# Side-chain swaps in a minibinder against a Fusibacter ribonuclease P protein

The target is the protein component of ribonuclease P from Fusibacter.

Target sequence: MTFESLKKPSEFSKVYKRGKSFADKNIVVYYMPNHLNITRIGFSISKKVGNSVVRNRTRRLIRESFRTTFEGFDGYDLIFVARVRSNQADYHEIKRSLKYIFKRINIS

Starting binder sequence: EPVEDMFDPEDEGDILNALMYAIDALKSGNYLKKDMRYLKRAFTRWAEKHGDKDFLEALEEIFANQ

Co-folded model of the target and the binder:
């Protein structure tokens, strides 16, 4: 699966304001149609999750879990918000979280 | 806990998380006005520092009723 990055705070604000969200103990996913025939993803990982090493690891685990697990999300902007508990999660726990969340939001 | 202690306004990741917090708080109506004033000022400084006109425009819309 290929996807592009959400980069601008204004793009994040639109998804936060107009989109829907669903969460488990590790991750909140915000999502909104973008009408661009592509998937764009962004990350929101606060310093409460940990230092830069921990935050970069968390981002990488979420990105790889999403990339390897899902197809067919074209036309959506997605924001992955890491909750503090995610700093204790391994790849398999993150993947389970994403599978659960995306099953419940049912957009693919 | 005061919002200025929850977020580092110089960290991009924290700005995006604070933005989520502000928007959720404004939607619910459950917030202190002083906290929203602080956050609006912090976002505005960030946007100005980075020359981000789109973010400045978005902030006026997000905080229009404040």

All structures and binding effects described here are computed predictions, not measurements.

## 1. L16M and I62V

The first mutant carries the binder swaps L16M and I62V, and the predicted effect is strongly negative. Binder L16, in helix 1, rests against target P9 and F12, while I62, in helix 3, only grazes target S13 and K17. The mutant cannot be placed reliably on the target. Flexible methionine may fill the hydrophobic site less snugly, though the smaller valine could also contribute. The starting design remains the running best.

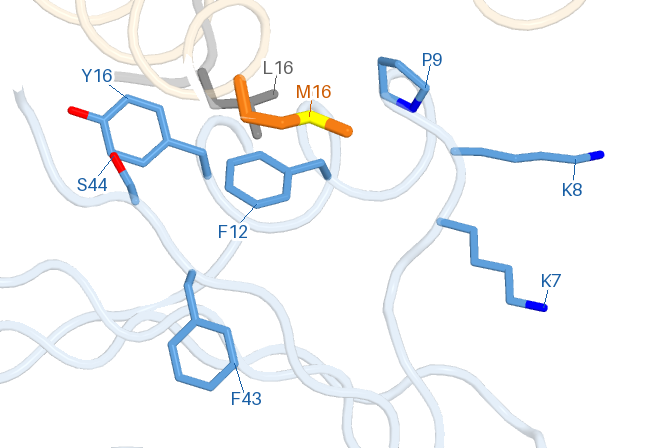
Binder swap L16M near target P9, F12 and Y16, with the old side chain in gray, the new one in orange and target residues in blue. Dashes in these pictures mark polar contacts in a single prediction; the discussion ignores those that don't recur across predictions.

## 2. L16F and A58G

Combining L16F with A58G is computed to be highly unfavorable, and both are dropped. Again, no dependable binding arrangement emerges. Phenylalanine may be too bulky for leucine's place beside target P9 and F12. Glycine removes the methyl group that binder A58 sets against target S10, and tends to loosen helices.

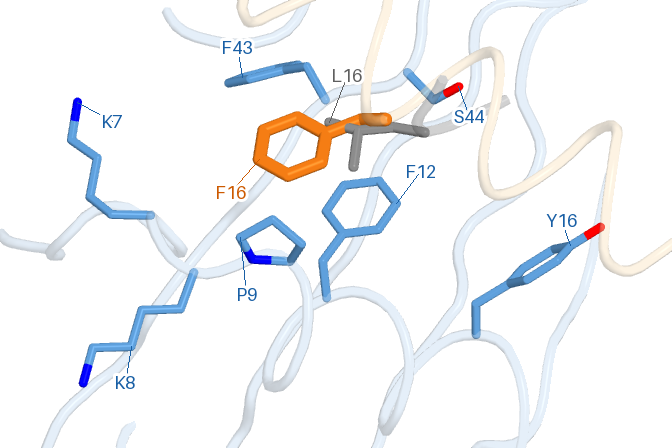
Binder swap L16F beside target P9, F12 and Y16.

## 3. F43L and E57A

With F43L and E57A, the predicted effect is positive, and this mutant becomes the running best. Neither binder position, in helices 2 and 3 respectively, touches the target consistently before or after, and binder K27 even loses its packing against target K17. The contacts do not explain the gain, which might come from the binder's own fold.

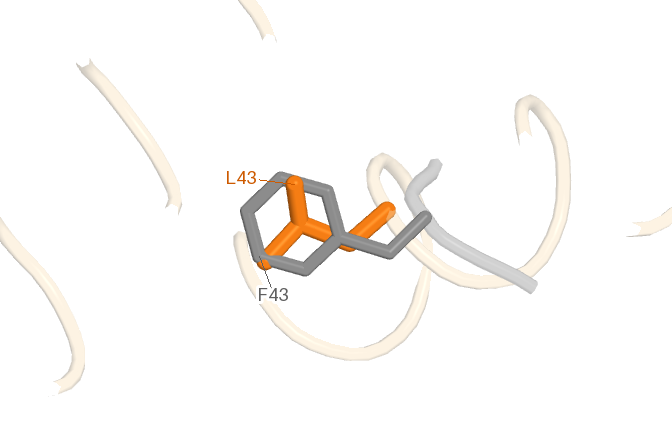
Binder swap F43L, with no target residue near enough to be drawn.

## 4. E1S and F55L

The pair E1S and F55L has a large negative predicted effect and is not kept. Binder E1 only brushes target K48, and serine makes no lasting contact. In helix 3, leucine still meets target P9 as F55 does. Binder L19 now reaches P9 too, but A58 leaves target S10. Proline rings pack well against aromatic faces, so leucine may be a poorer partner.

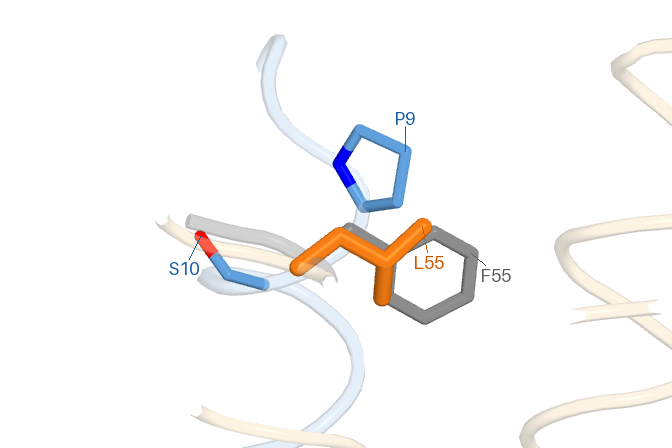
Binder swap F55L next to target P9 and S10.

## 5. M20L and F55L

M20L together with F55L is computed to be very unfavorable, leaving the running best unchanged. Binder L20 retains methionine's contacts with target Y16, Y30 and V81, and L55 stays on target P9. Further off, binder D8 and D11 stop packing against target K47, and D14 trades its hydrogen bond to that lysine's backbone for a salt bridge. Both F55L mutants fare badly, which casts suspicion on that swap without isolating it.

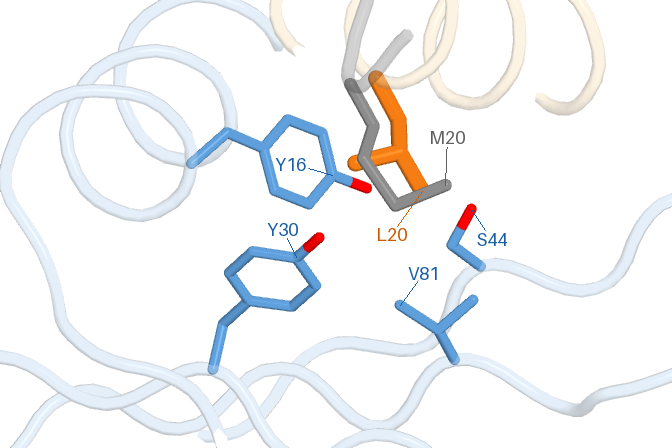
Binder swap M20L among target Y16, Y30 and V81.

## 6. D11H and D14N

For D11H with D14N, the predicted effect is sharply negative, and neither swap is retained. In the running best, both aspartates lie against target K47, and binder D14 hydrogen-bonds to target S46 and the K47 backbone. The mutant yields no trustworthy complex. Removing two negative charges beside a lysine plausibly weakens the attraction to this basic patch.

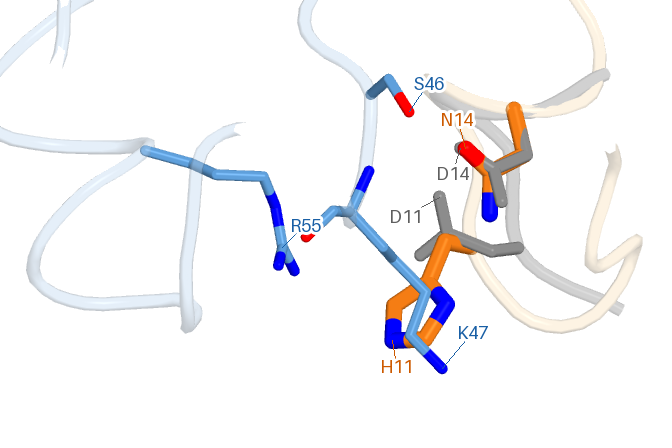
Binder swaps D14N and D11H, laid onto the earlier design's pose, near target S46, K47 and R55.

## 7. D8Y and L19R

The mutant bearing D8Y and L19R is computed to be strongly unfavorable and is set aside. Binder D8 forms a salt bridge from its loop to target K47, and L19 nestles against target S13 and Y16. The mutant's position on the target is uncertain. Tyrosine cannot replace the ion pair, and arginine brings positive charge toward an already basic protein, so either could be responsible.

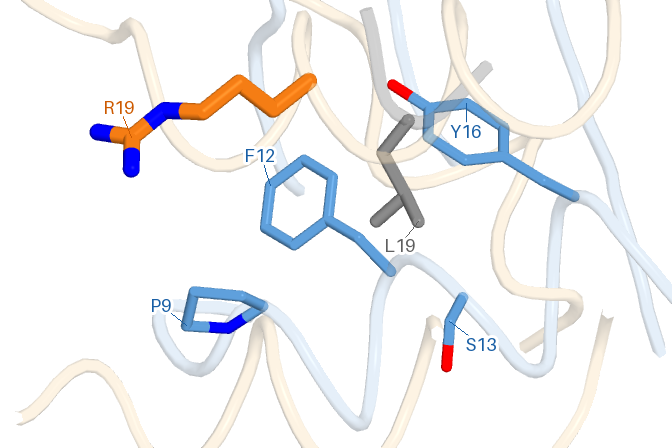
Binder swap L19R, laid onto the earlier design's pose, near target S13 and Y16.

## 8. D11I and L19I

D11I and L19I give a markedly negative predicted effect, so the running best stands. Binder I11 loses the aspartate's contact with target K47, and I19 touches target P9 and S13 instead of S13 and Y16. The binder shifts, bringing M20 against target F12 and S44 while breaking the D8 salt bridge and D14 backbone hydrogen bond to target K47. Lost charge or isoleucine's different branching could underlie the movement.

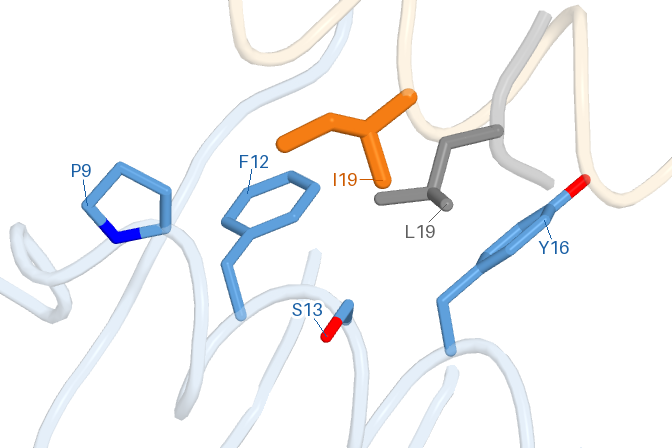
Binder swap L19I beside target P9, S13 and Y16.

## 9. D24N and N65G

D24N with N65G is computed to be favorable, and both swaps join the running best. Binder N24, in helix 1, preserves the aspartate's hydrogen bond to target Y30, which therefore needs no charge in the model. Binder position 65, in the terminal loop, has no persistent target contact either way. Binder K27 regains its packing against target K17, but the source of the gain is unclear.

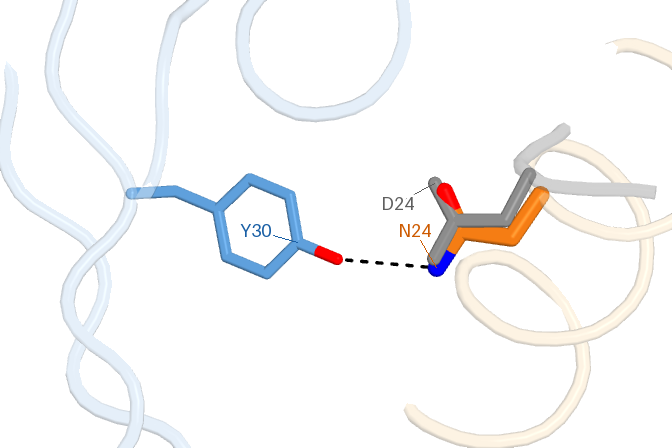
Binder swap D24N next to target Y30.

## 10. M20Y and I23W

The predicted effect of M20Y plus I23W is negative, and the pair is discarded. Binder Y20 keeps methionine's partners, target Y16, Y30 and V81. W23 retains target Y16 and K17 but exchanges S13 for Y30. Salt bridges form from binder D14 to target K47 and binder E61 to target K17, while those from binder E1 to target K48 and binder D11 to target R55 disappear. Two large rings on neighboring helical turns may alter how the helix sits.

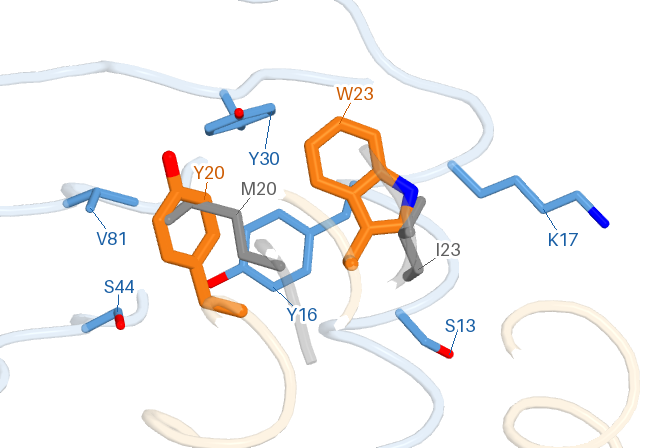
Binder swaps M20Y and I23W near target S13, Y16, K17, Y30 and V81.

## 11. E1Q and E12Y

Introducing E1Q and E12Y has a positive predicted effect, making this mutant the running best. Binder E12, in helix 1, has no stable target contact, whereas tyrosine lies against target P9 and hydrogen-bonds to the backbone of target K7. Q1 gives up the salt bridge to target K48, and binder L16 loses its backbone hydrogen bond to target Y16. The tyrosine's new contacts probably outweigh these losses, although it is not tested alone.

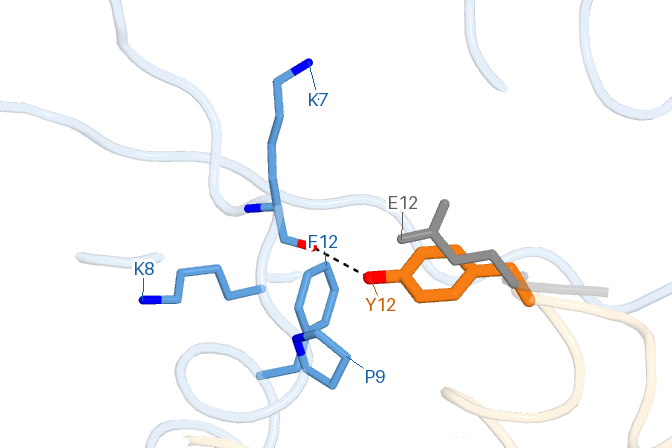
Binder swap E12Y beside target K7, K8 and P9.

## 12. D11H and K27E

D11H paired with K27E is computed to be highly unfavorable and is not carried forward. Binder H11 touches target K47 and R55 but lacks the aspartate's salt bridge to R55. Binder K27 hydrogen-bonds to the backbone of target Y16 and K17, at the end of a target helix, and E27 loses that contact. Exposed carbonyls there would suit a positive donor such as lysine and repel glutamate.

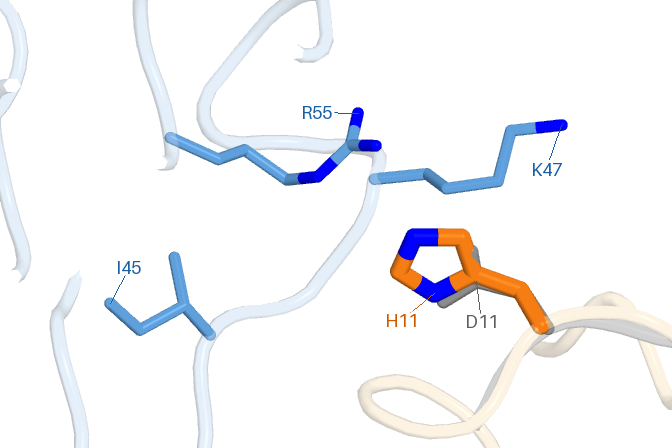
Binder swap D11H near target K47 and R55.

## 13. N17G and I62F

A large negative effect is predicted for N17G with I62F, and the running best is unchanged. Binder N17 hydrogen-bonds to S44 on a target strand, which glycine only skims. At binder position 62, phenylalanine merely exchanges a glancing contact with target S13 for one with K17. The lost hydrogen bond and a more flexible helix 1 are plausible causes.

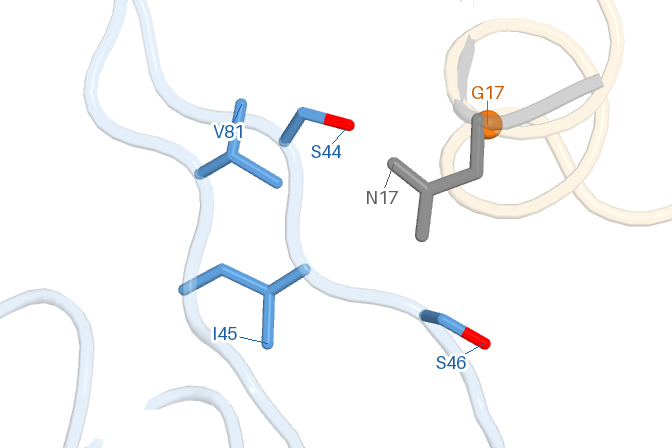
Binder swap N17G near target S44, I45 and S46.

## 14. Y12F and D14W

Y12F and D14W together are computed to be very unfavorable, so both are dropped. Binder F12 still covers target P9 but, lacking a hydroxyl, loses the hydrogen bond to the target K7 backbone. W14 keeps none of the aspartate's contacts with target S46 and K47, and binder L16 slips off P9. Polar anchors vanish at both positions, and their shares cannot be separated.

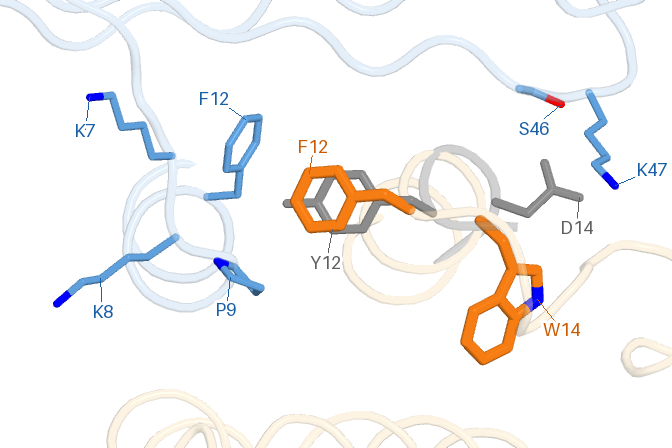
Binder swaps Y12F and D14W near target K7, P9, S46 and K47.

## 15. L16A and M20E

With L16A and M20E, the predicted effect is strongly negative, and the mutant is rejected. Binder A16 touches target F12 but no longer reaches P9. E20 keeps methionine's neighbors and adds a hydrogen bond to target Y30, while binder D14 loses its hydrogen bonds to target S46 and K47. The added bond probably cannot repay reduced hydrophobic packing and a charge placed among target Y16, Y30 and V81.

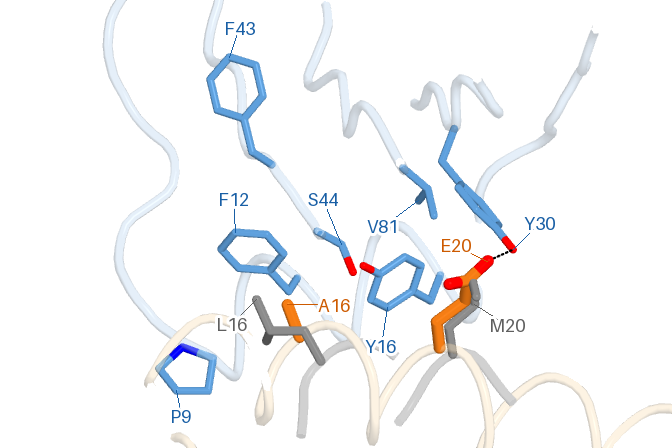
Binder swaps M20E and L16A near target P9, F12, Y16, Y30 and V81.

## 16. Y12V and L19Y

The combination of Y12V and L19Y is computed to be severely unfavorable, and the running best holds. No reliable complex is obtained. Valine at binder position 12 cannot reproduce tyrosine's hydrogen bond to target K7, and tyrosine at binder position 19 may crowd target S13 and Y16.

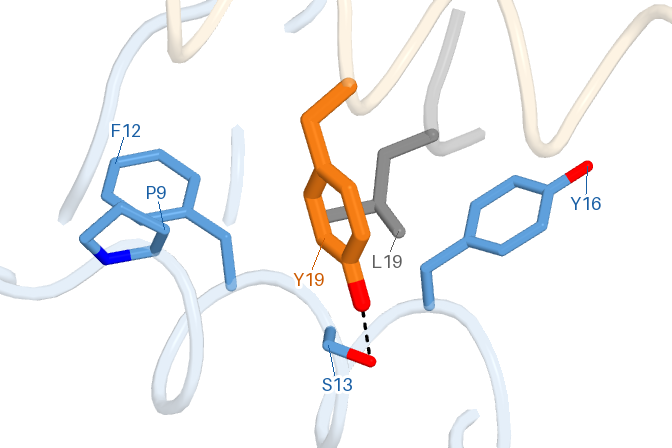
Binder swap L19Y beside target S13 and Y16.

## 17. Y12L and M20Y

For Y12L with M20Y, the predicted effect is large and negative, and neither swap is adopted. Binder L12 stays against target P9 without bonding to K7, and Y20 keeps methionine's partners. Binder D8 and D11 lose their hold on target K47, although D14 gains a salt bridge to it. Every replacement of binder Y12 fares badly, consistent with a useful hydroxyl, but each comes with a second swap.

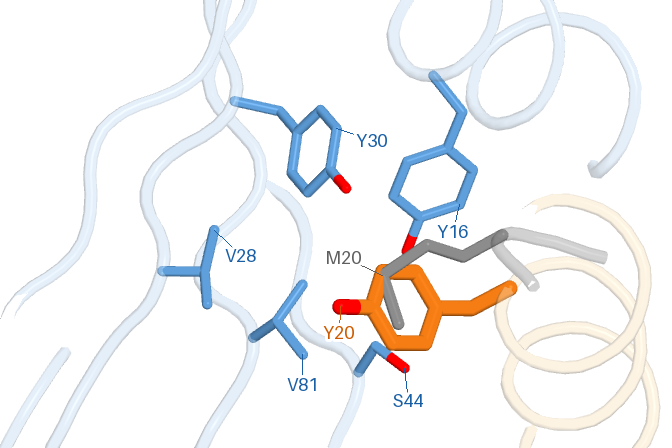
Binder swap M20Y among target Y16, Y30 and V81.

## The resulting design

The best design overall is mutant 11, which accumulates E1Q, E12Y, D24N, F43L, E57A and N65G. It is predicted to bind far better than the starting design, with a confidently modelled interface.

Final binder sequence: QPVEDMFDPEDYGDILNALMYAINALKSGNYLKKDMRYLKRALTRWAEKHGDKDFLAALEEIFAGQ

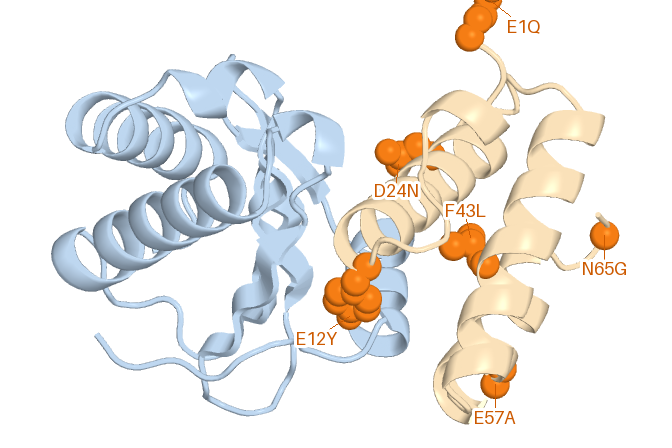
The whole final complex, with the target in pale blue, the binder in pale orange and the side chains that differ from the start as orange spheres.

## What the predictions favor against this target

Since all swaps come in pairs, preferences at single positions are inferences. The predictions favor a helix 1 with a medium-sized hydrophobic core: binder L16 against target P9 and F12, L19 and I23 against target S13 and Y16, and M20 among target Y16, Y30 and V81. Aromatic side chains suit target P9, which meets binder Y12, W46 and F55.

Around this core, the models favor aspartates at binder positions 8, 11 and 14, facing target S46, K47 and R55. They also favor well-placed hydrogen bonds: binder Y12 to the target K7 backbone, N17 to target S44, N24 to target Y30, and K27 to the backbone of target Y16 and K17. Helix 3 adds binder D54 against target K8 and A58 against target S10.

The changes to avoid, on these predictions, are resizing or charging the hydrophobic core, removing the aspartates near target K47, reversing the charge of binder K27, losing the Y12 hydroxyl or F55 ring, and placing glycine in the contacting helices.